The target is a Zn-ribbon domain-containing OB-fold protein from an unclassified Arthrobacter, possibly one domain of it: MNSNAYFREYSARAASGSAVLPRCGHCSTVFMPPRAACPECGAADPGWMPANGAAGTLYSFTVMGEGAQERIIGLAELDAITDGSKFYAQLLCDDTSQLTMGAAVTVGTADLGSGELVPVLTLRGAGND

The starting design is a 71-residue minibinder: QRAFSERELRIPSRVTERITERVRAERRARLKQIFVRSREEGGRIYYVIRLVFEDGSVRERTLTEEELERL

This is the structural model for those sequences.
């Protein structure tokens, strides 16, 4: 299996409603992105931990596209990640002008119109949606 | 609408992370928002980056994919 096999497994778990984070079975480091070897100790074949509901803060974000086609990729410092890597996923946010670095975010899954659940970030303080 | 691919998530995220780190290291005013828009022209992709700071100042920069990979 090539270098993307771990990203495919991450995506397959999300499609079943289970957002996950890689976790090394040897040293317990939690990291992103999915990959074949632990970034800390080099052990092969990292495992997974549950990530639905995982909390963090928005470190940065990218607005992709324009107008009605705008989509946002959020880059978050998750409390559960232990090696300083950032979690990234589509950020669900209707109004990018309100989006700020340091905002509280939560990991989950959502169907963005394809019929397939994917990992997402949502703003925690936007509880009314 | 389809989900972002691995590359479509990874590359812009890496760019944004590096730019954010650089700006935070170099600038006294805190970064409030960063916008990265991709544009395609002649089969090439480039990125327009707009930085908005808490003091109200705005900076813009345009980078090619090659320039972004070197950050």
């Amino acid at each position: 299996m090539n270098s993307n096999a771990y990203f495919r497994e991450y995506s397959a778990r999300a499609a079943s409603g289970s957002a996950v984070l890689p976790r090394c079975g040897h040293c317990s480091t939690v990291f992103m992105p999915p990959r074949a070897a632990c970034p800390e100790c080099g052990a092969a074949d990292p495992g997974w931990m549950p990530a639905n509901g995982a909390a963090g803060t928005l470190y940065s974000f990218t607005v992709m596209g324009e107008g009605a086609q705008e989509r946002i990729i959020g880059l978050a410092e998750l409390d559960a990640i232990t090696d300083g890597s950032k979690f990234y996923a589509q950020l669900l946010c209707d109004d990018t002008s309100q989006l700020t670095m340091g905002a509280a975010v939560t990991v989950g899954t959502a169907d963005l119109g394809s019929g397939e659940l994917v990992p997402v970030l949502t703003l925690r303080g936007a509880g009314n949606d | 609408q389809r989900a972002f691919s691995e590359r479509e998530l990874r590359i812009p995220s890496r760019v944004t992370e590096r730019i954010t780190e650089r700006v935070r290291a170099e600038r006294r005013a805190r970064l409030k928002q960063i916008f990265v828009r991709s544009r395609e022209e002649g089969g090439r992709i480039y990125y327009v980056i707009r930085l908005v700071f808490e003091d109200g100042s705005v900076r813009e920069r345009t980078l090619t994919e090659e320039e972004l990979e070197r950050l």

Its N-terminal loop lies by target Arg71, its first helix crosses the target's sheet, and its first strand runs beside target residues 61 to 63. All structures and binding effects here are computed, and none has been checked by experiment. Each candidate is compared with the parent sequence, the best design up to that point.

## Candidate 1: Gln33Met

Binder Gln33, in the first strand, touches target Phe61 and hydrogen-bonds to the backbone of target Thr96, Ser97 and Leu99. With methionine, predicted affinity is about level, and the parent sequence stays. Met33 keeps Phe61 but loses the hydrogen bonds, suggesting they add little net benefit.

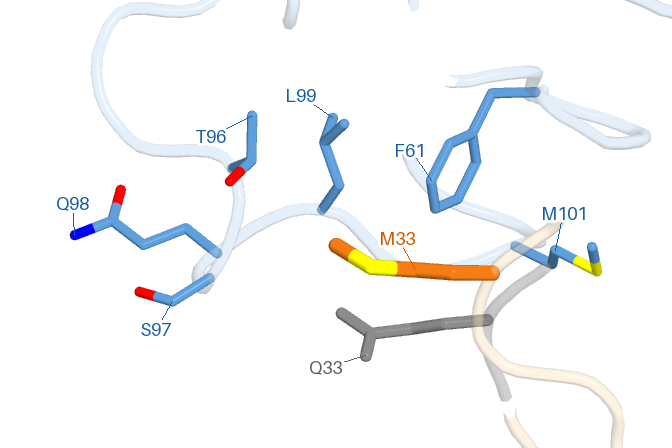
Gln33Met near target Phe61, Thr96 and Ser97, with the old side chain gray, the new one orange and target residues blue. Only one of the repeated predictions is pictured each time, with dashes for its possible hydrogen bonds; only those that persist from model to model count as bonds in the text.

## Candidate 2: Glu6Trp, Arg10Tyr, Lys32Tyr

On the binder's helix, Glu6 touches target Phe7 and Arg10 touches target Tyr88, while strand residue Lys32 meets target Thr100 and the Met101 backbone. Predicted affinity increases, and all three changes enter the parent sequence. The old contacts persist, and Trp6 and Tyr10 both reach target Pro33. Aromatic rings may cover this nonpolar surface better, but no single change can be credited.

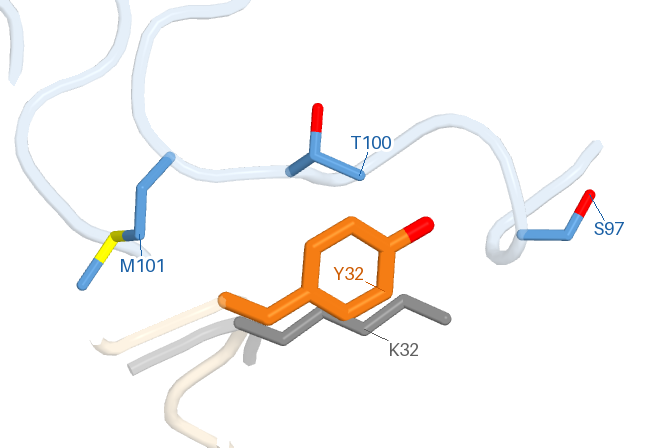
Lys32Tyr beside target Ser97, Thr100 and Met101.

## Candidate 3: Leu9Lys

Binder Leu9 rests against target Ile73, Tyr88 and Ala89. Lysine brings a large predicted loss and is dropped. The complex can no longer be modeled reliably, plausibly because a charge is costly to bury in this hydrophobic patch.

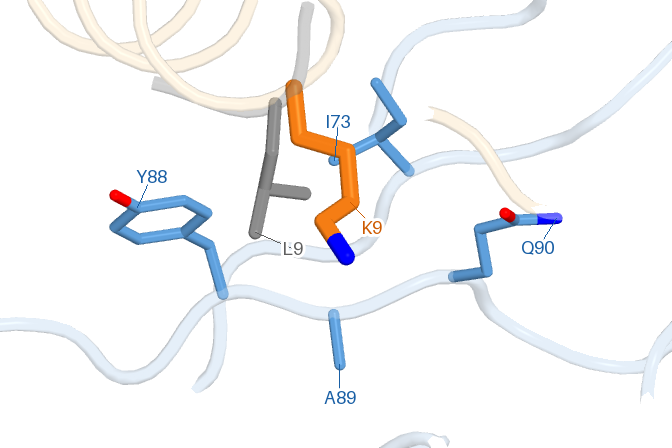
Leu9Lys with target Ile73, Tyr88, Ala89 and Gln90.

## Candidate 4: Arg2Lys, Phe35Ile, Arg39Tyr

Binder Arg2 makes a backbone hydrogen bond to target Arg71, despite their like charges. Binder Phe35 touches target Phe61 and Val63, and binder Arg39 forms a salt bridge with target Glu66. The trio is expected to reduce affinity sharply and is discarded. No dependable binding mode emerges. Losing the ring or the salt bridge could matter, but the effects cannot be separated.

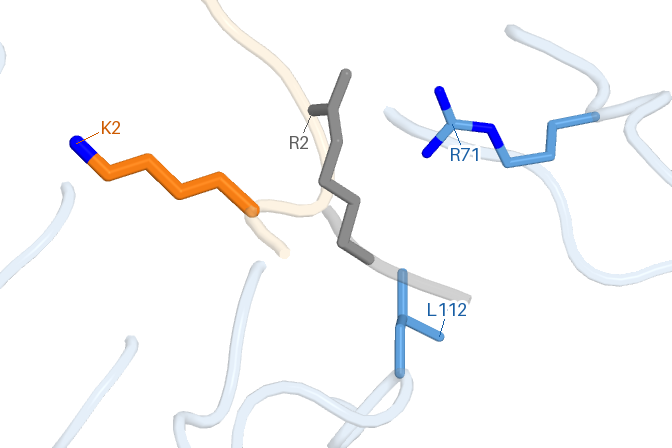
Arg2Lys near target Arg71 and Leu112, with the variant laid onto the parent's pose.

## Candidate 5: Arg24Tyr

Binder Arg24, on the helix, lies against target Tyr59 and hydrogen-bonds to its backbone. Predicted affinity decreases with tyrosine, so arginine stays. Tyr24 gives up Tyr59 and only grazes target Met101, probably a poor exchange for arginine's long-reaching hydrogen bond.

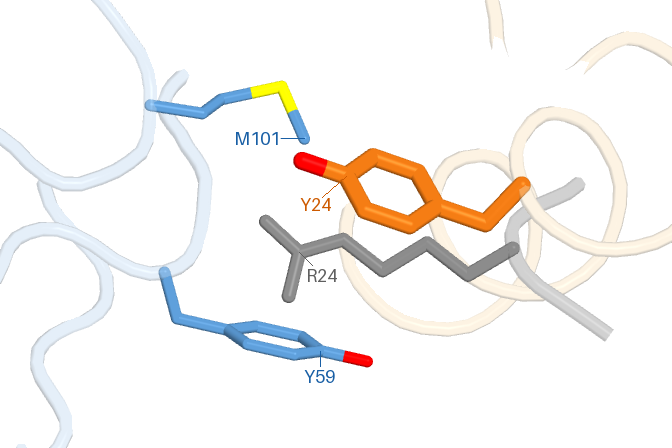
Arg24Tyr with target Tyr59 and Met101.

## Candidate 6: Pro12Phe

Binder Pro12, within the helix, touches target Met64. Phenylalanine gives a large predicted gain and joins the parent sequence. The ring reaches both Met64 and target Ile73. Nearby, binder Phe4 gains contact with target Ile72 and a backbone hydrogen bond to target Gln90, and binder Glu8 forms a salt bridge with target Arg71. Fuller hydrophobic packing is the likely cause, and removing a proline may also steady the helix.

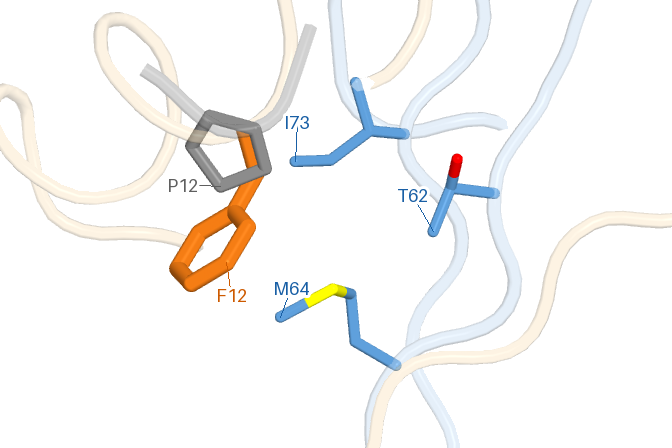
Pro12Phe beside target Thr62, Met64 and Ile73.

## Candidate 7: Thr16Leu

Binder Thr16 sits mid-helix against target Ser60, Phe61, Thr62 and Leu75, hydrogen-bonding to Thr62. Predicted affinity decreases steeply, and the change is rejected. Leu16 has the same neighbors but no hydrogen bond, so the site seems to need a small polar group more than extra hydrophobic bulk.

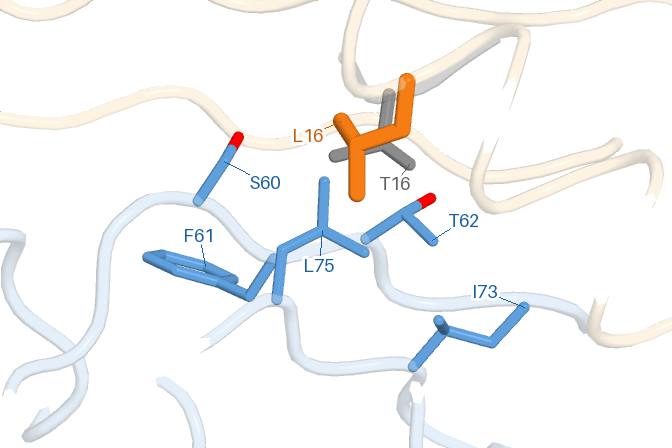
Thr16Leu among target Ser60, Phe61, Thr62 and Leu75.

## Candidate 8: Thr16His

Histidine now replaces the same binder threonine, the partner of target Thr62. The result is a large predicted loss, and Thr16 stays. The binder's placement becomes uncertain. Histidine can hydrogen-bond, so polarity alone seems insufficient, and its ring may be too big here.

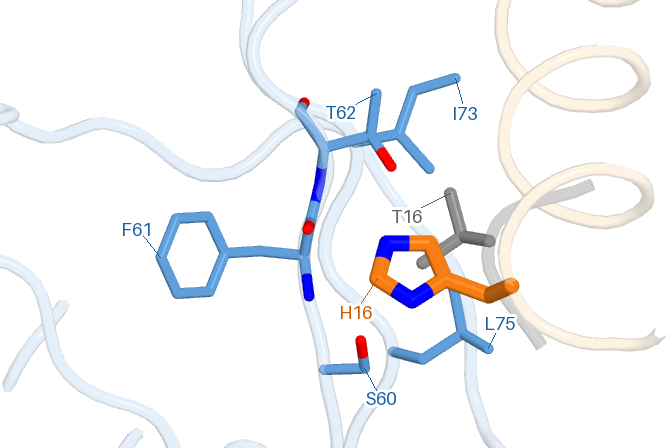
Thr16His near target Thr62 and Leu75, with the variant laid onto the parent's pose.

## Candidate 9: Arg24Leu

This change returns to binder Arg24, which contacts target Tyr59 and its backbone. Leucine is expected to reduce affinity greatly and is not kept. Leu24 touches target Met101 instead, and binder Val36 loses its backbone hydrogen bond with target Gly65. As with tyrosine, losing the hold on Tyr59 is the likely cost.

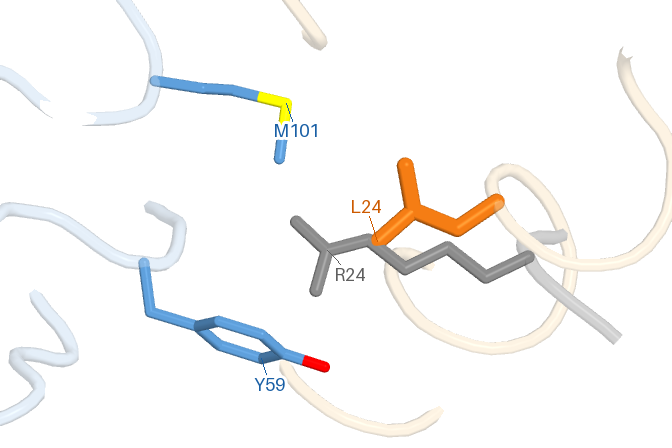
Arg24Leu with target Tyr59 and Met101.

## Candidate 10: Leu31Met

Binder Leu31, in the loop before the strand, touches target Met101. Predicted affinity hardly moves, and the parent sequence stands. Met31 shifts to target Thr100 while binder Tyr32 picks up Met101, apparently an even trade.

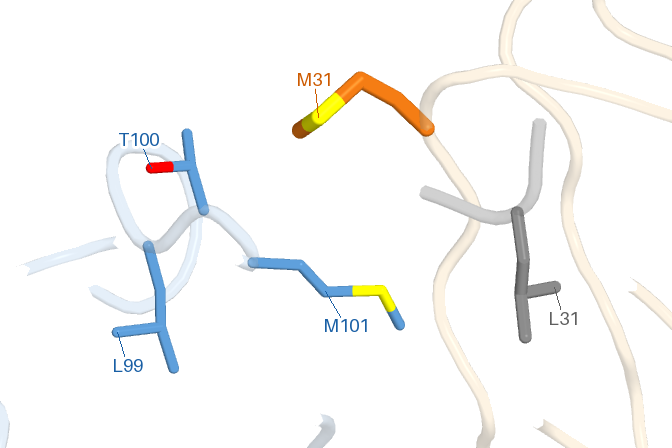
Leu31Met beside target Leu99, Thr100 and Met101.

## Candidate 11: Ala3Val, Phe4Asn, Glu17Tyr

Binder Ala3 touches target Leu112, and binder Glu17 touches target Leu75. Binder Phe4 nestles among target Met64, Arg71, Ile72, Ile73 and Gln90. A large predicted loss rules out this combination. Val3 moves to target Gly113 and Ser114, Tyr17 adds target Tyr59, and Asn4 only brushes Arg71 and Ile73. The vacated phenylalanine site is a reasonable suspect, though not an isolated one.

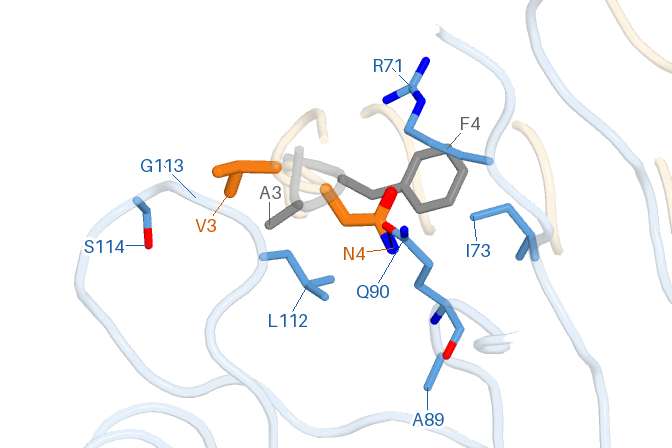
Phe4Asn and Ala3Val near target Arg71, Ile73, Leu112 and Gly113.

## Candidate 12: Phe4Tyr

This change adds a hydroxyl to the binder ring lying among target Met64, Arg71, Ile72, Ile73 and Gln90. Predicted affinity decreases sharply, so Phe4 remains. Tyr4 hydrogen-bonds to Arg71 but leaves Ile72, and the salt bridge from binder Glu8 to Arg71 disappears, as does binder Val36's backbone bond with target Val63. The hydroxyl may disturb a close fit.

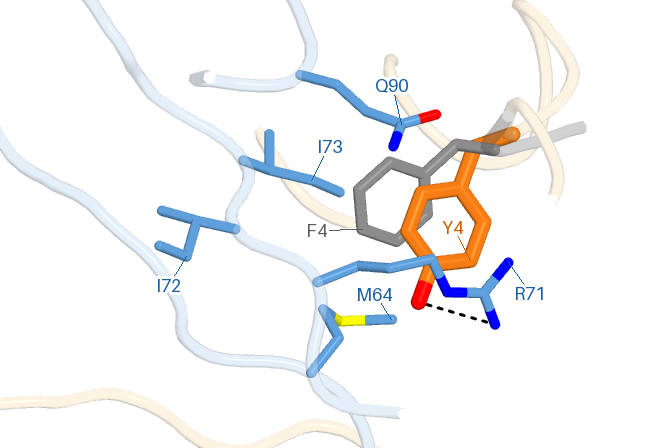
Phe4Tyr among target Met64, Arg71, Ile72, Ile73 and Gln90.

## Candidate 13: Leu9His, Ile34Val, Arg37Lys

Binder Leu9 touches target Tyr88 and Ala89, binder Ile34 touches target Thr62 and pairs backbones with target Val63, and binder Arg37 forms a salt bridge with target Glu66. Together the changes give a large predicted loss and are set aside. The model finds no trustworthy arrangement. A polar residue at position 9 would echo the lysine result, but the other changes may contribute.

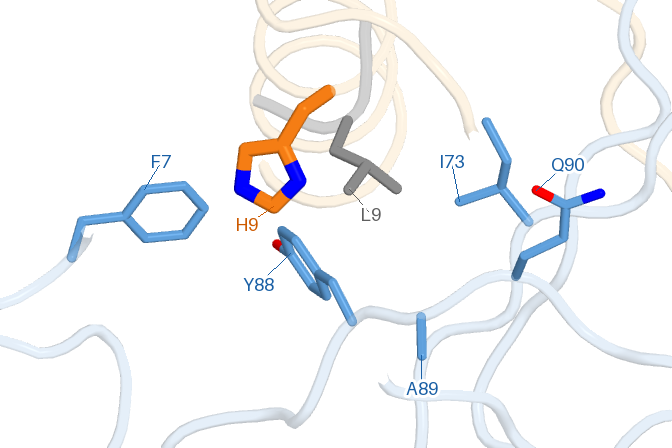
Leu9His near target Ile73, Tyr88 and Ala89.

## Candidate 14: Arg37Val

Binder Arg37, in the strand, lies against target Glu66 and pairs with its charge. Valine is expected to enhance affinity and is carried forward. Val37 touches Glu66 and target Gly65, while binder Arg39 takes over the salt bridge. Valine's preference for strands may help, with the charge pairing preserved by a neighbor.

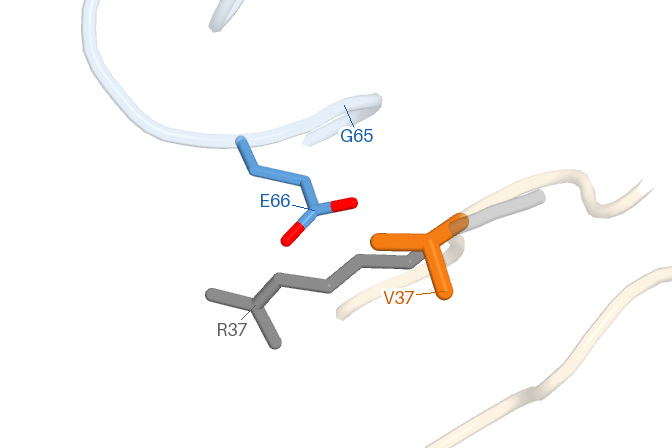
Arg37Val beside target Gly65 and Glu66.

## Candidate 15: Arg2Gln

Binder Arg2 sits close to the like charge of target Arg71. Glutamine leaves predicted affinity essentially unchanged and is not adopted. It removes that clash of charges and makes a backbone hydrogen bond to target Gln90, but neither seems to count for much in this terminal loop.

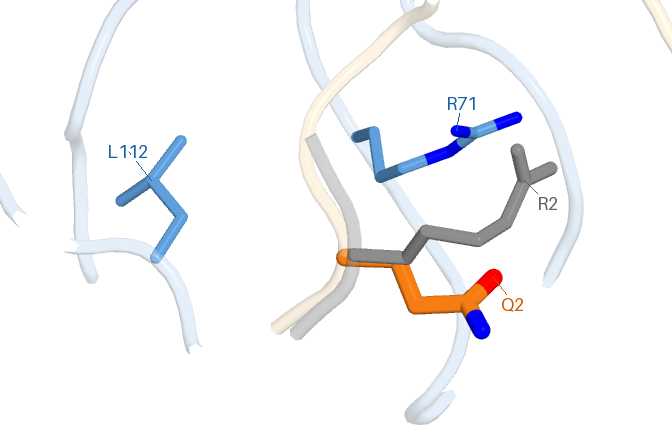
Arg2Gln near target Arg71 and Leu112.

## Candidate 16: Val36Trp

Binder Val36 touches target Thr62 and Met64, and its backbone hydrogen-bonds with target Val63 and Gly65. Tryptophan causes a large predicted loss, so valine is retained. Trp36 touches Met64 and Gly65, but the backbone bonds are gone, as is binder Thr16's bond to Thr62. The bulky ring probably pries the paired strands apart.

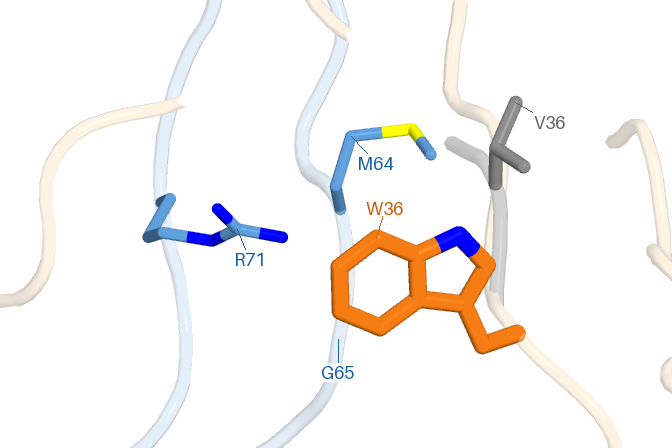
Val36Trp near target Met64, Gly65 and Arg71, with the old binder laid onto the new pose.

## Candidate 17: Phe12Pro

This change restores proline where binder Phe12 spans target Met64 and Ile73. Predicted affinity decreases greatly, and phenylalanine stays. Pro12 reaches only Met64, and the contacts that binder Phe4 and Glu8 gained in candidate 6 vanish, suggesting that Phe12 also helps seat the N-terminal segment.

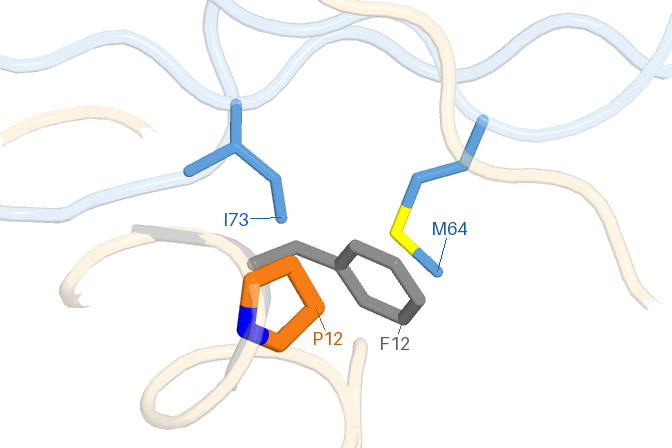
Phe12Pro with target Met64 and Ile73.

## Candidate 18: Phe4Ala, Glu21Asp, Val37Asn

Binder Phe4 occupies its site by target Met64 and Ile73, binder Glu21 skims target Tyr59, and binder Val37 touches target Gly65 and Glu66. The set is expected to reduce affinity severely and is dropped. Asp21 hydrogen-bonds to Tyr59 and Asn37 to the Gly65 backbone, but Ala4 touches only target Gln90. The new bonds apparently cannot offset the lost packing, though blame cannot be assigned to one change.

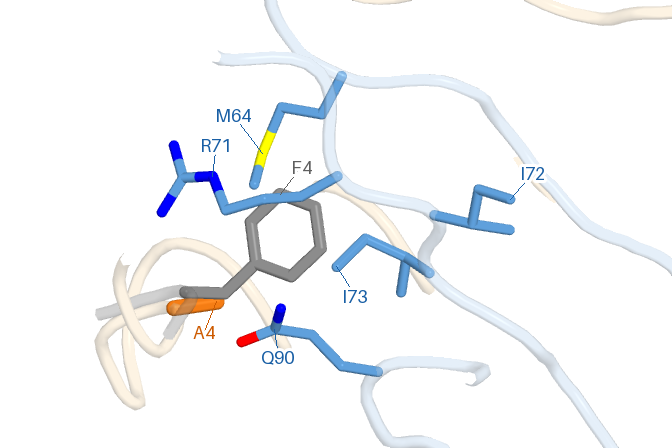
Phe4Ala among target Met64, Arg71, Ile72, Ile73 and Gln90.

## The resulting design

The best design is candidate 14, carrying Glu6Trp, Arg10Tyr, Pro12Phe, Lys32Tyr and Arg37Val: QRAFSWRELYIFSRVTERITERVRAERRARLYQIFVVSREEGGRIYYVIRLVFEDGSVRERTLTEEELERL

Its predicted affinity is far above the starting design's, and its interface is modeled with confidence.

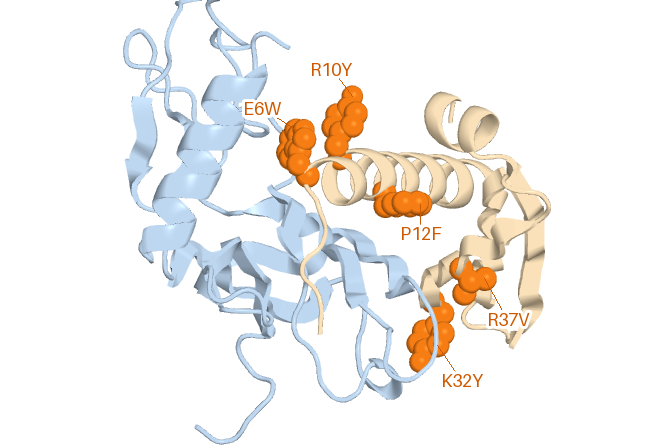
The final complex, with the target pale blue, the binder pale orange and the changed side chains as orange spheres.

## What this target wants

The predictions favor hydrophobic coverage of target Met64, Ile73, Tyr88 and Ala89, using phenylalanine at binder positions 4 and 12 and leucine at 9. They disfavor proline at 12, a charge at 9 and even an added hydroxyl at 4. Aromatics at binder positions 6, 10 and 32 are favored as a group.

Farther along the helix, the models prefer specific polar contacts: a small threonine at binder position 16 for target Thr62, and arginine at 24 for the target Tyr59 backbone. Larger residues at 16 and nonpolar or aromatic ones at 24 are predicted to weaken binding.

On the binder's strand, the predictions favor intact backbone pairing with target Val63 and Gly65, with compact valines at 36 and 37, no bulky ring at 36, and Arg39 available for target Glu66. Binder positions 2, 31 and 33 appear more forgiving, at least for the replacements tried.